# Redesigning a nanobody against Rv1152

Our target was the bacterial HTH-type transcriptional regulator Rv1152.

Target sequence: MELRDWLRVDVKAGKPLFDQLRTQVIDGVRAGALPPGTRLPTVRDLAGQLGVAANTVARAYRELESAAIVETRGRFGTFISRFDPTDAAMAAAAKEYVGVARALGLTKSDAMRYLTHVPDD

Starting nanobody, numbered sequentially rather than by an antibody scheme: EVQLVESGGGLVQPGGSLRLSCAASGGTSSSNIVGWFRQAPGKEREFVAAIYLGYGNTAYADSVKGRFTISADNSKNTAYLQMNSLKPEDTAVYYCAKSRKLYNRDWGQGTLVTVSS

In silico complex, binder last:
């Protein structure tokens, strides 16, 4: 399955294009359409296929790599990660978040209450 | 906690059609992605098709493009896989799935599709 067949760029959607690409790649991985180890197109190739600026695709790829959704193997390209980062990343973030709450004298219950105020999008 | 129930499998001749359904119940999953997978005897489970309920994006394995169509009815919490021009190679147990994590999914029990003369 080619990545361009999954991706749908909408300049009128009110979300930055790089964020649309980033989100849709993650969705494709979660759906099983982009298996672990899949090689992604080069930044230049994908940008050409979608009719978007190369910097838009490059930013999406950098953010995916930062979240460990993809990995770059030098001149060999960019690949969907074989490791699921979800549990480790979320555990680390939760520990950090509760640590901030504790430093302010708040309980874990207080910290969880604050989470309900964070916007969904 | 999400329960998935597939239905619509059966025996069909080559060139025939079947429509599979995947009903979701229970749980409050935030996943808007429904996928269909299949597993033929002695083979690994493979991706067939997926739909993103929010944007309506669909994807298909190359082996089923043009023959299979995935759709959803959000009011019934049900996804469908319309399978046309079936071939003996499509014989498999078909599973629907909803994503829980990046590579972790809730699976249904499966529905058997047999394509044979």
């Amino acid at each position: 399955m080619e990545l361009r067949d999954w991706l749908r760029v909408d300049v009128k959607a009110g979300k930055p294009l790089f964020d649309q690409l980033r989100t849709q790649v993650i969705d494709g991985v979660r759906a099983g359409a982009l298996p672990p180890g899949t090689r992604l197109p080069t930044v230049r190739d994908l940008a050409g296929q979608l009719g978007v600026a190369a910097n838009t695709v490059a930013r999406a790829y950098r953010e995916l790599e930062s979240a460990a959704i993809v990995e770059t193997r030098g001149r060999f390209g960019t690949f969907i990660s074989r490791f699921d980062p979800t549990d480790a990343a979320m555990a680390a973030a939760a520990k950090e978040y509760v640590g901030v709450a504790r430093a302010l004298g708040l309980t874990k219950s207080d910290a969880m209450r604050y989470l309900t105020h964070v916007p969904d999008d | 906690e999400v329960q998935l129930v597939e239905s619509g499998g059966g025996l069909v001749q080559p060139g025939g059609s079947l429509r599979l359904s995947c009903a979701a119940s229970g749980g409050t999953s935030s996943s808007n992605i429904v996928g269909w997978f299949r597993q033929a005897p002695g083979k690994e489970r493979e991706f067939v098709a997926a739909i993103y309920l929010g944007y309506g994006n669909t994807a298909y394995a190359d082996s089923v493009k043009g023959r299979f169509t995935i759709s959803a009815d959000n009011s019934k919490n049900t996804a469908y896989l319309q399978m046309n021009s079936l071939k003996p190679e499509d014989t498999a147990v078909y599973y629907c799935a909803k994503s829980r994590k990046l590579y972790n999914r809730d699976w249904g029990q499966g529905t058997l599709v047999t394509v044979s003369s």

None of these binders was made or tested; every structure and binding effect was a computed prediction.

## 1. Serine 99 to tryptophan

We began in the binder's CDR3 loop, where Ser99 lay against the target's Arg30 and hydrogen-bonded to it. Against the target, the tryptophan form was predicted to perform far worse than the running best, our starting design. It could not be placed reliably, so we had no contacts to read, though the large ring may simply have lacked room. Serine stayed.

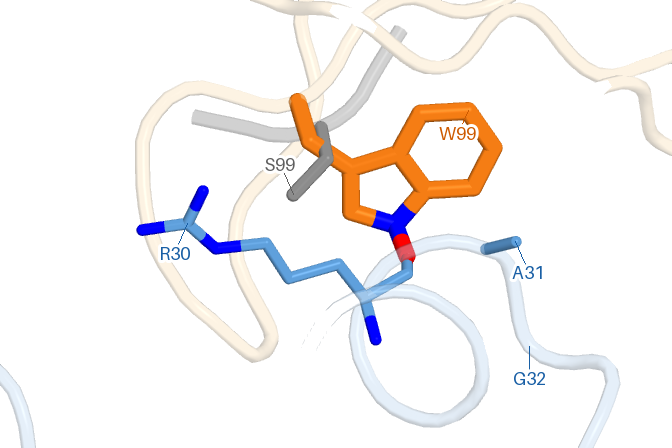
Serine 99 to tryptophan, with the old side chain gray, the new one orange, and target Arg30, Ala31 and Gly32 blue. Only one of the repeated predictions is pictured each time, with dashes for its possible hydrogen bonds; the text counts only contacts that most of the models share.

## 2. Isoleucine 33 to alanine

Over in CDR1, Ile33 rested on the target's Asp27 and Ala31. With alanine there, predicted binding improved, and this mutant became the running best. Ala33 touched target Trp6 and Asp27, while binder Phe37, Ala50 and Tyr52 picked up target Ala31, Trp6 and Gln24, respectively. How could a smaller residue add contacts? Perhaps removing bulk let the surrounding surfaces settle closer.

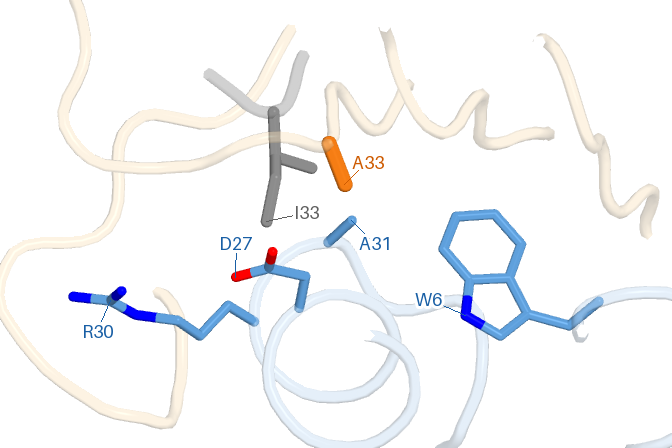
Isoleucine 33 to alanine, beside target Trp6, Asp27, Arg30 and Ala31.

## 3. Serine 99 to aspartate

In that new background, the binder's Ser99 only grazed target Arg30. The aspartate variant was expected to bind less avidly than the running best, and was set aside. Despite the opposite charges, Asp99 formed no salt bridge and merely brushed the arginine. It may have paid the cost of shedding water with little in return.

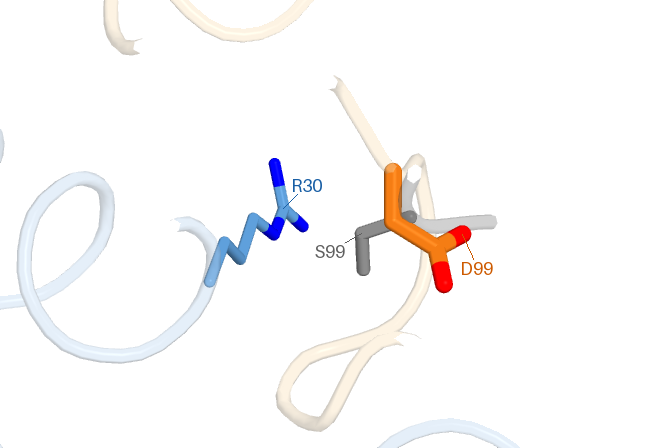
Serine 99 to aspartate, near target Arg30.

## 4. Tyrosine 52 to histidine

In CDR2, Tyr52 leaned on the target's Trp6, Gln24 and Asp27. Following the substitution to histidine, modelled binding was enhanced, giving us a new running best. His52 gave up Gln24, kept Trp6 and Asp27, and added a hydrogen bond to the aspartate. Nearby, binder Tyr55 traded target Arg8 for Gln20. Histidine plausibly suited this spot by offering both a flat ring for packing and a donor for the carboxylate.

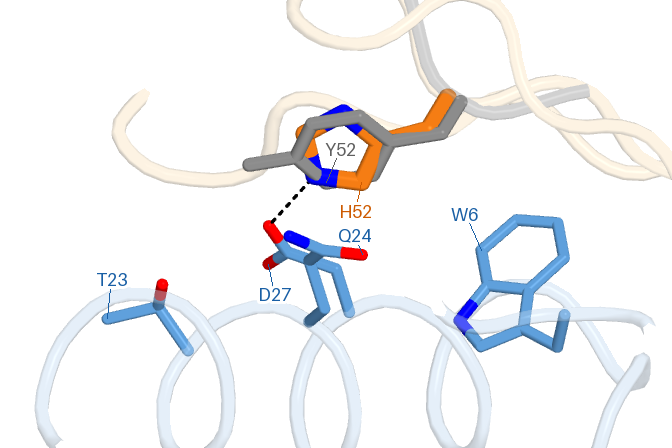
Tyrosine 52 to histidine, among target Trp6, Thr23, Gln24 and Asp27.

## 5. Lysine 101 to glycine

Back in CDR3, Lys101 touched the target's Thr86 and formed a salt bridge with its Asp87. Glycine made this a tighter binder in the prediction, and the substitution was carried forward. The salt bridge went, but the backbones of binder Gly101 and Ser99 now hydrogen-bonded to target Arg30. Ser99 also pressed against that arginine, and binder Tyr55 regained target Arg8. Glycine's flexibility probably let the loop turn its backbone toward Arg30, which seemed worth more than the charge pair.

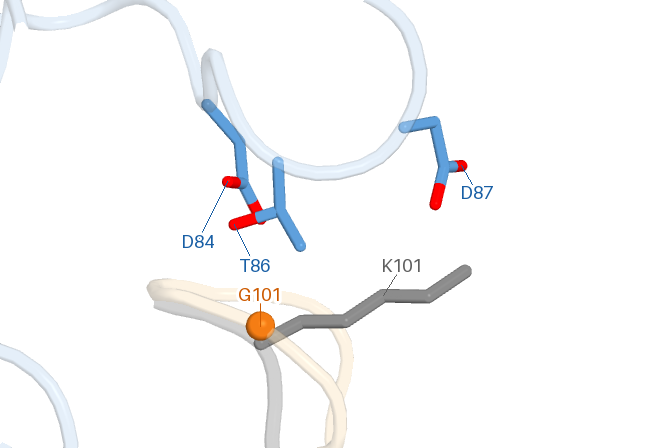
Lysine 101 to glycine, with target Asp84, Thr86 and Asp87.

## 6. Tyrosine 103 to lysine

Further along the loop, Tyr103 nestled among the target's Val29, Pro36, Phe83 and Asp84. It hydrogen-bonded to the backbone of target Ser81 and, through its own backbone, to Asp84. Carrying lysine, the binder was predicted to bind far less readily, so tyrosine stayed. Lys103 kept those bonds and added another to the Phe83 backbone, but no longer packed against Phe83, and binder Tyr55 left target Arg8. Hydrogen bonding apparently could not replace the aromatic ring.

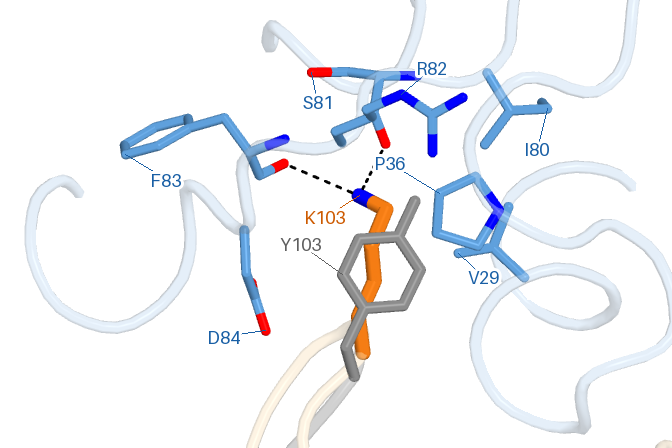
Tyrosine 103 to lysine, amid target Val29, Pro36, Ser81, Phe83 and Asp84.

## 7. Tyrosine 55 to isoleucine

What about Tyr55 itself? This CDR2 residue lay against the target's Arg8 and Gln24. In the computation, the isoleucine form performed on a par with the running best, which kept its place. Ile55 retained both neighbours and bonded to Arg8 through its backbone. Binder Asn57 gained a hydrogen bond to the backbone of target Leu7, while binder Ser99 lost its packing against target Arg30. Either these small changes cancelled, or the position was fairly tolerant.

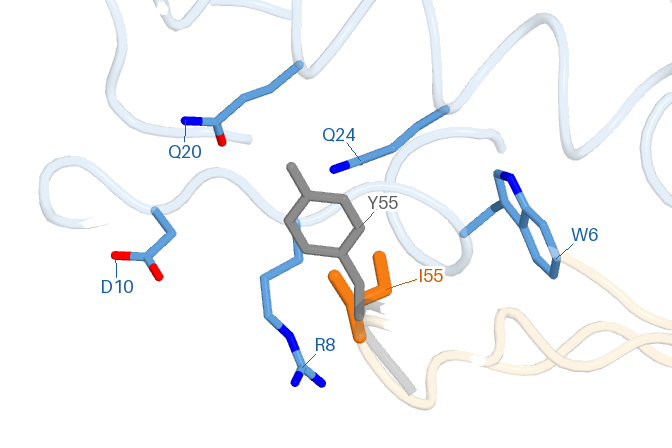
Tyrosine 55 to isoleucine, near target Trp6, Arg8, Asp10, Gln20 and Gln24.

## 8. Tyrosine 103 to asparagine

This mutant put a short amide where the binder's ring had met target Val29, Pro36, Phe83 and Asp84. With asparagine, predicted binding weakened, and the substitution was dropped. Asn103 held on to Pro36 and Asp84 but lost Val29, Phe83 and the bond to target Ser81. Although binder Leu102 now touched target Arg30, the backbone bonds from Ser99 and Gly101 to that arginine disappeared. Again the missing ring was the likely cause, and it may also have been steadying the loop.

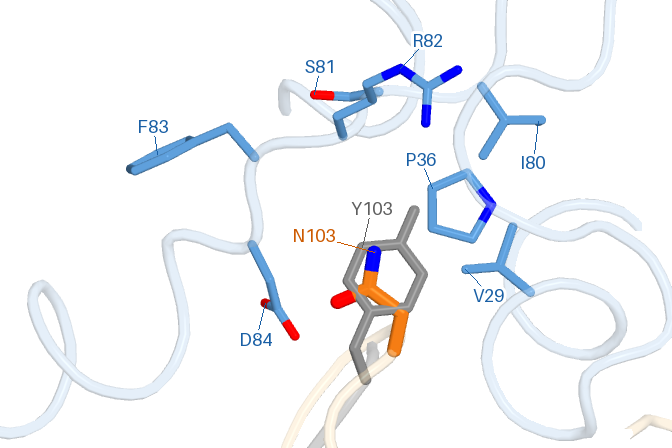
Tyrosine 103 to asparagine, amid target Val29, Pro36, Ser81, Phe83 and Asp84.

## 9. Leucine 102 to isoleucine

Next door in CDR3, Leu102 sat in a largely hydrophobic patch formed by the target's Val29, Ile69, Asp84 and Pro85, its backbone bonded to Asp84. The isoleucine variant was expected to bind less avidly than the running best, so leucine remained. Yet Ile102 kept all of those contacts, added target Arg30, and made a backbone bond to target Thr86. The contacts did not explain the result; one guess is that branching close to the backbone strained the loop.

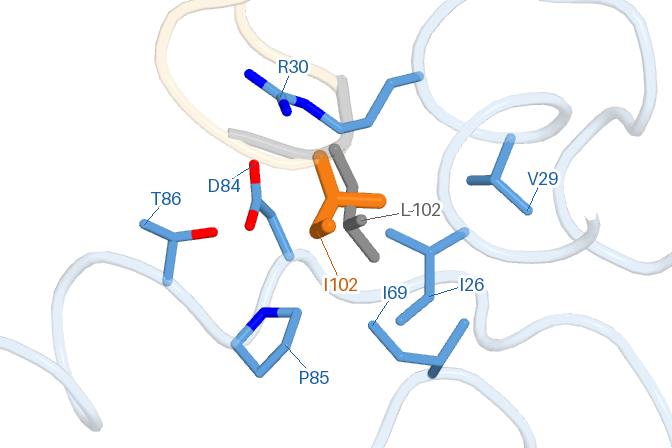
Leucine 102 to isoleucine, with target Val29, Arg30, Ile69, Asp84, Pro85 and Thr86.

## 10. Glycine 101 to arginine

The binder's Gly101, remember, met the target through a backbone hydrogen bond to Arg30. Following the substitution to arginine, computed binding was reduced, and glycine was retained. Arg101 restored the salt bridge to target Asp87, but positions 99 and 101 lost their backbone bonds to Arg30, even as binder Arg100 acquired one. As with lysine, the charge pair seemed a poor exchange for the loop shape that glycine allowed.

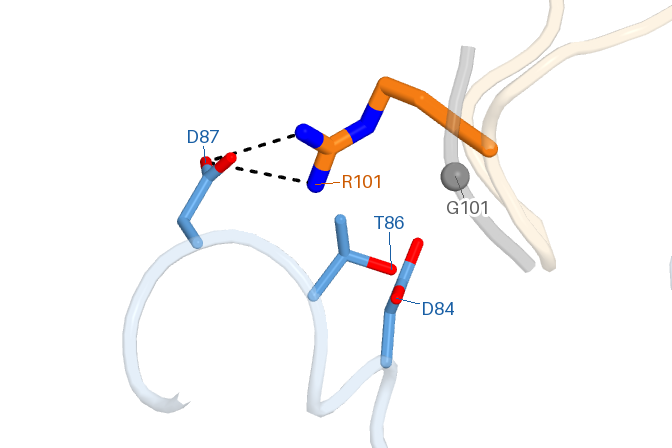
Glycine 101 to arginine, beside target Asp84, Thr86 and Asp87.

## 11. Leucine 102 to tyrosine

Here an aromatic ring replaced the binder leucine that touched target Val29, Ile69, Asp84 and Pro85. Tyrosine was predicted to make a looser binder than the running best, and was not kept. Tyr102 reached target Ile26 and Arg30 and preserved the backbone bond to Asp84, but stopped packing against that aspartate. Binder Tyr55 also slipped off target Arg8. The patch probably accepted the longer side chain only by shifting the fit elsewhere.

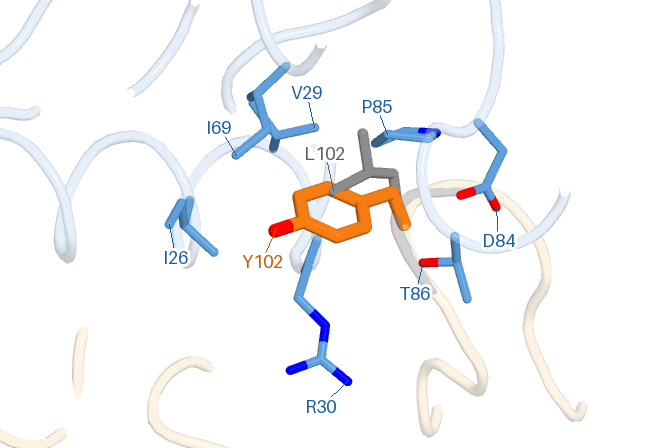
Leucine 102 to tyrosine, among target Ile26, Val29, Arg30, Ile69, Asp84 and Pro85.

## 12. Glycine 101 to valine

This time a small, branched side chain went onto the binder position whose backbone bonded to target Arg30. Carrying valine, the binder engaged the target far less readily in the model, and the running best stood. Val101 touched target Thr86, but neither its backbone nor that of Ser99 bonded to Arg30 any longer. Valine strongly restricts backbone angles, so it likely resisted the turn that glycine made easily.

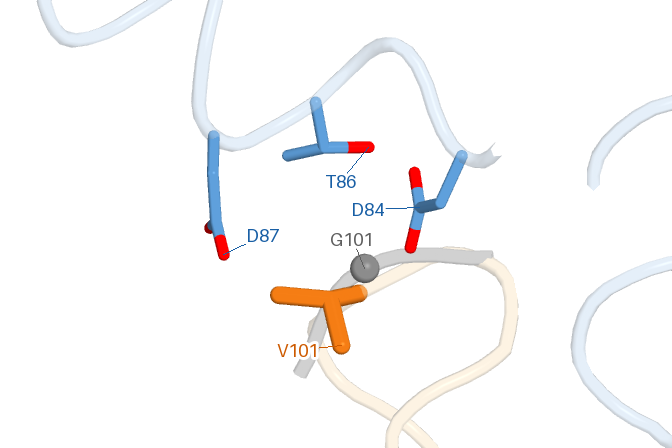
Glycine 101 to valine, near target Asp84, Thr86 and Asp87.

## 13. Glycine 101 to aspartate

And a negative charge in place of that same Arg30-bonded glycine? Against the target, the aspartate form was predicted to perform far worse than the running best, and was discarded. Asp101 lost the bond to Arg30 and lay against target Asp84 and Thr86, its charge close to both Asp84 and Asp87. Repulsion from this acidic stretch of the target probably compounded the loss of flexibility.

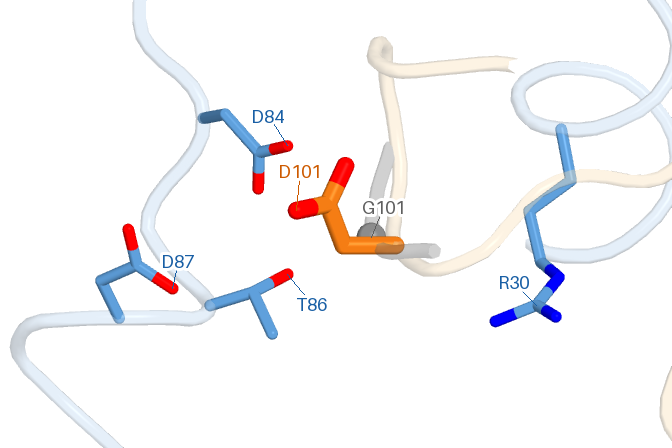
Glycine 101 to aspartate, with target Arg30, Asp84, Thr86 and Asp87.

## 14. Leucine 102 to arginine

This substitution put a long, positive side chain where binder Leu102 met target Val29, Ile69, Asp84 and Pro85. With arginine, modelled binding weakened sharply, so leucine stayed. Arg102 abandoned the patch altogether, instead touching target Asp87 and bonding to it through the backbone. Even the binder's framework residue Phe37 lost target Gly32. Burying a charge among hydrophobic groups is costly, which may have pushed the binder into a different pose.

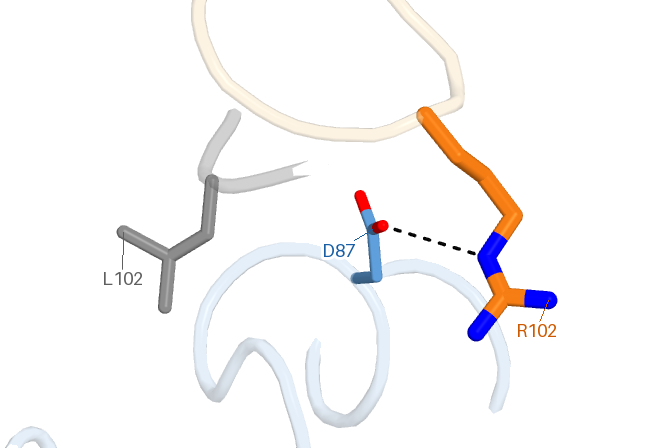
Leucine 102 to arginine, with the old binder laid onto the new pose, beside target Asp87.

## 15. Leucine 102 to tryptophan

The same binder leucine, tucked against target Val29, Ile69, Asp84 and Pro85, was now exchanged for a broad, mostly nonpolar ring system. The tryptophan variant was expected to bind far less avidly than the running best, and was left behind. Trp102 kept leucine's contacts and added target Ile26 and Arg30, but binder Ser99 lost its backbone bond to Arg30, and Tyr55 lost target Arg8. Crowding was a plausible cause, although the contacts alone hardly explained so large a drop.

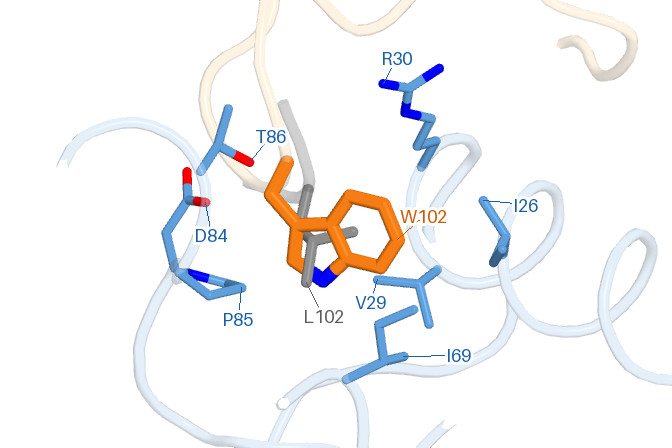
Leucine 102 to tryptophan, among target Ile26, Val29, Arg30, Ile69, Asp84 and Pro85.

## 16. Serine 99 to arginine

In the running best, Ser99 rested against target Arg30 and bonded to it through the binder's backbone. Arginine made a far looser binder in the prediction, and serine was kept. Arg99 still touched Arg30, but its hydrogen bond now went to the target's backbone instead. Like charges may have hurt, but since tryptophan and aspartate also fared poorly, the simplest reading was that this position suited something small and neutral.

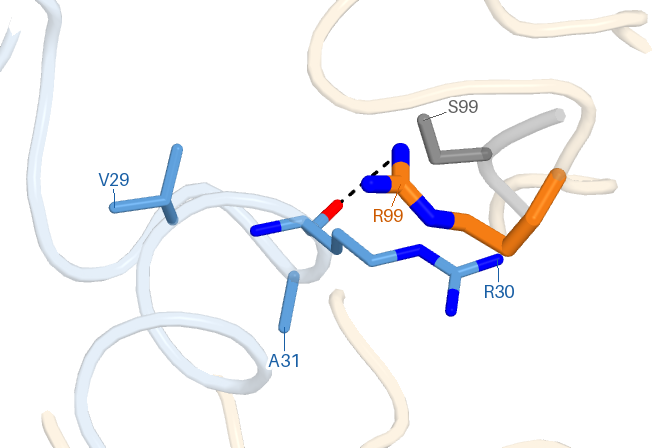
Serine 99 to arginine, beside target Val29, Arg30 and Ala31.

## What the predictions favored

The overall best design carried isoleucine 33 to alanine, tyrosine 52 to histidine and lysine 101 to glycine. It was predicted to bind far better than the start, with a confidently modelled interface.

Final sequence: EVQLVESGGGLVQPGGSLRLSCAASGGTSSSNAVGWFRQAPGKEREFVAAIHLGYGNTAYADSVKGRFTISADNSKNTAYLQMNSLKPEDTAVYYCAKSRGLYNRDWGQGTLVTVSS

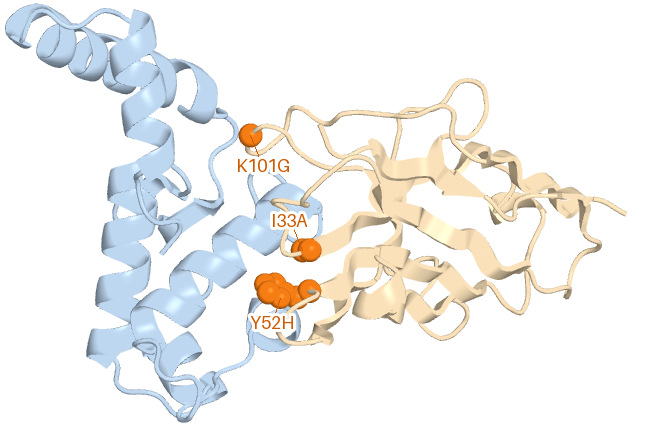
The whole final complex, with the target pale blue, the binder pale orange, and side chains that differ from the start as orange spheres.

So what did this target want? In CDR3, the predictions favored a small, neutral Ser99 and a flexible Gly101, both offering backbone to target Arg30. They favored leucine at 102 for the target's hydrophobic patch around Val29, Ile69 and Pro85, and tyrosine at 103 against its Pro36 and Phe83, with both backbones bonded to its Asp84.

Around target Trp6 and Asp27, they favored a small side chain at binder position 33 and a compact, hydrogen-bonding ring at 52, while 55 accepted tyrosine or isoleucine. Binder Phe37, Phe47, Asn57 and Arg105 also lined the interface, but were never varied.

The predictions argued against bulk or charge at 99, any of the side chains tried at 101 (especially valine and aspartate), reshaping, enlarging or charging Leu102, and removing the ring at 103. Extra contacts and salt bridges were unreliable guides: what the models seemed to reward was a close fit that left the loop's backbone free to reach the target.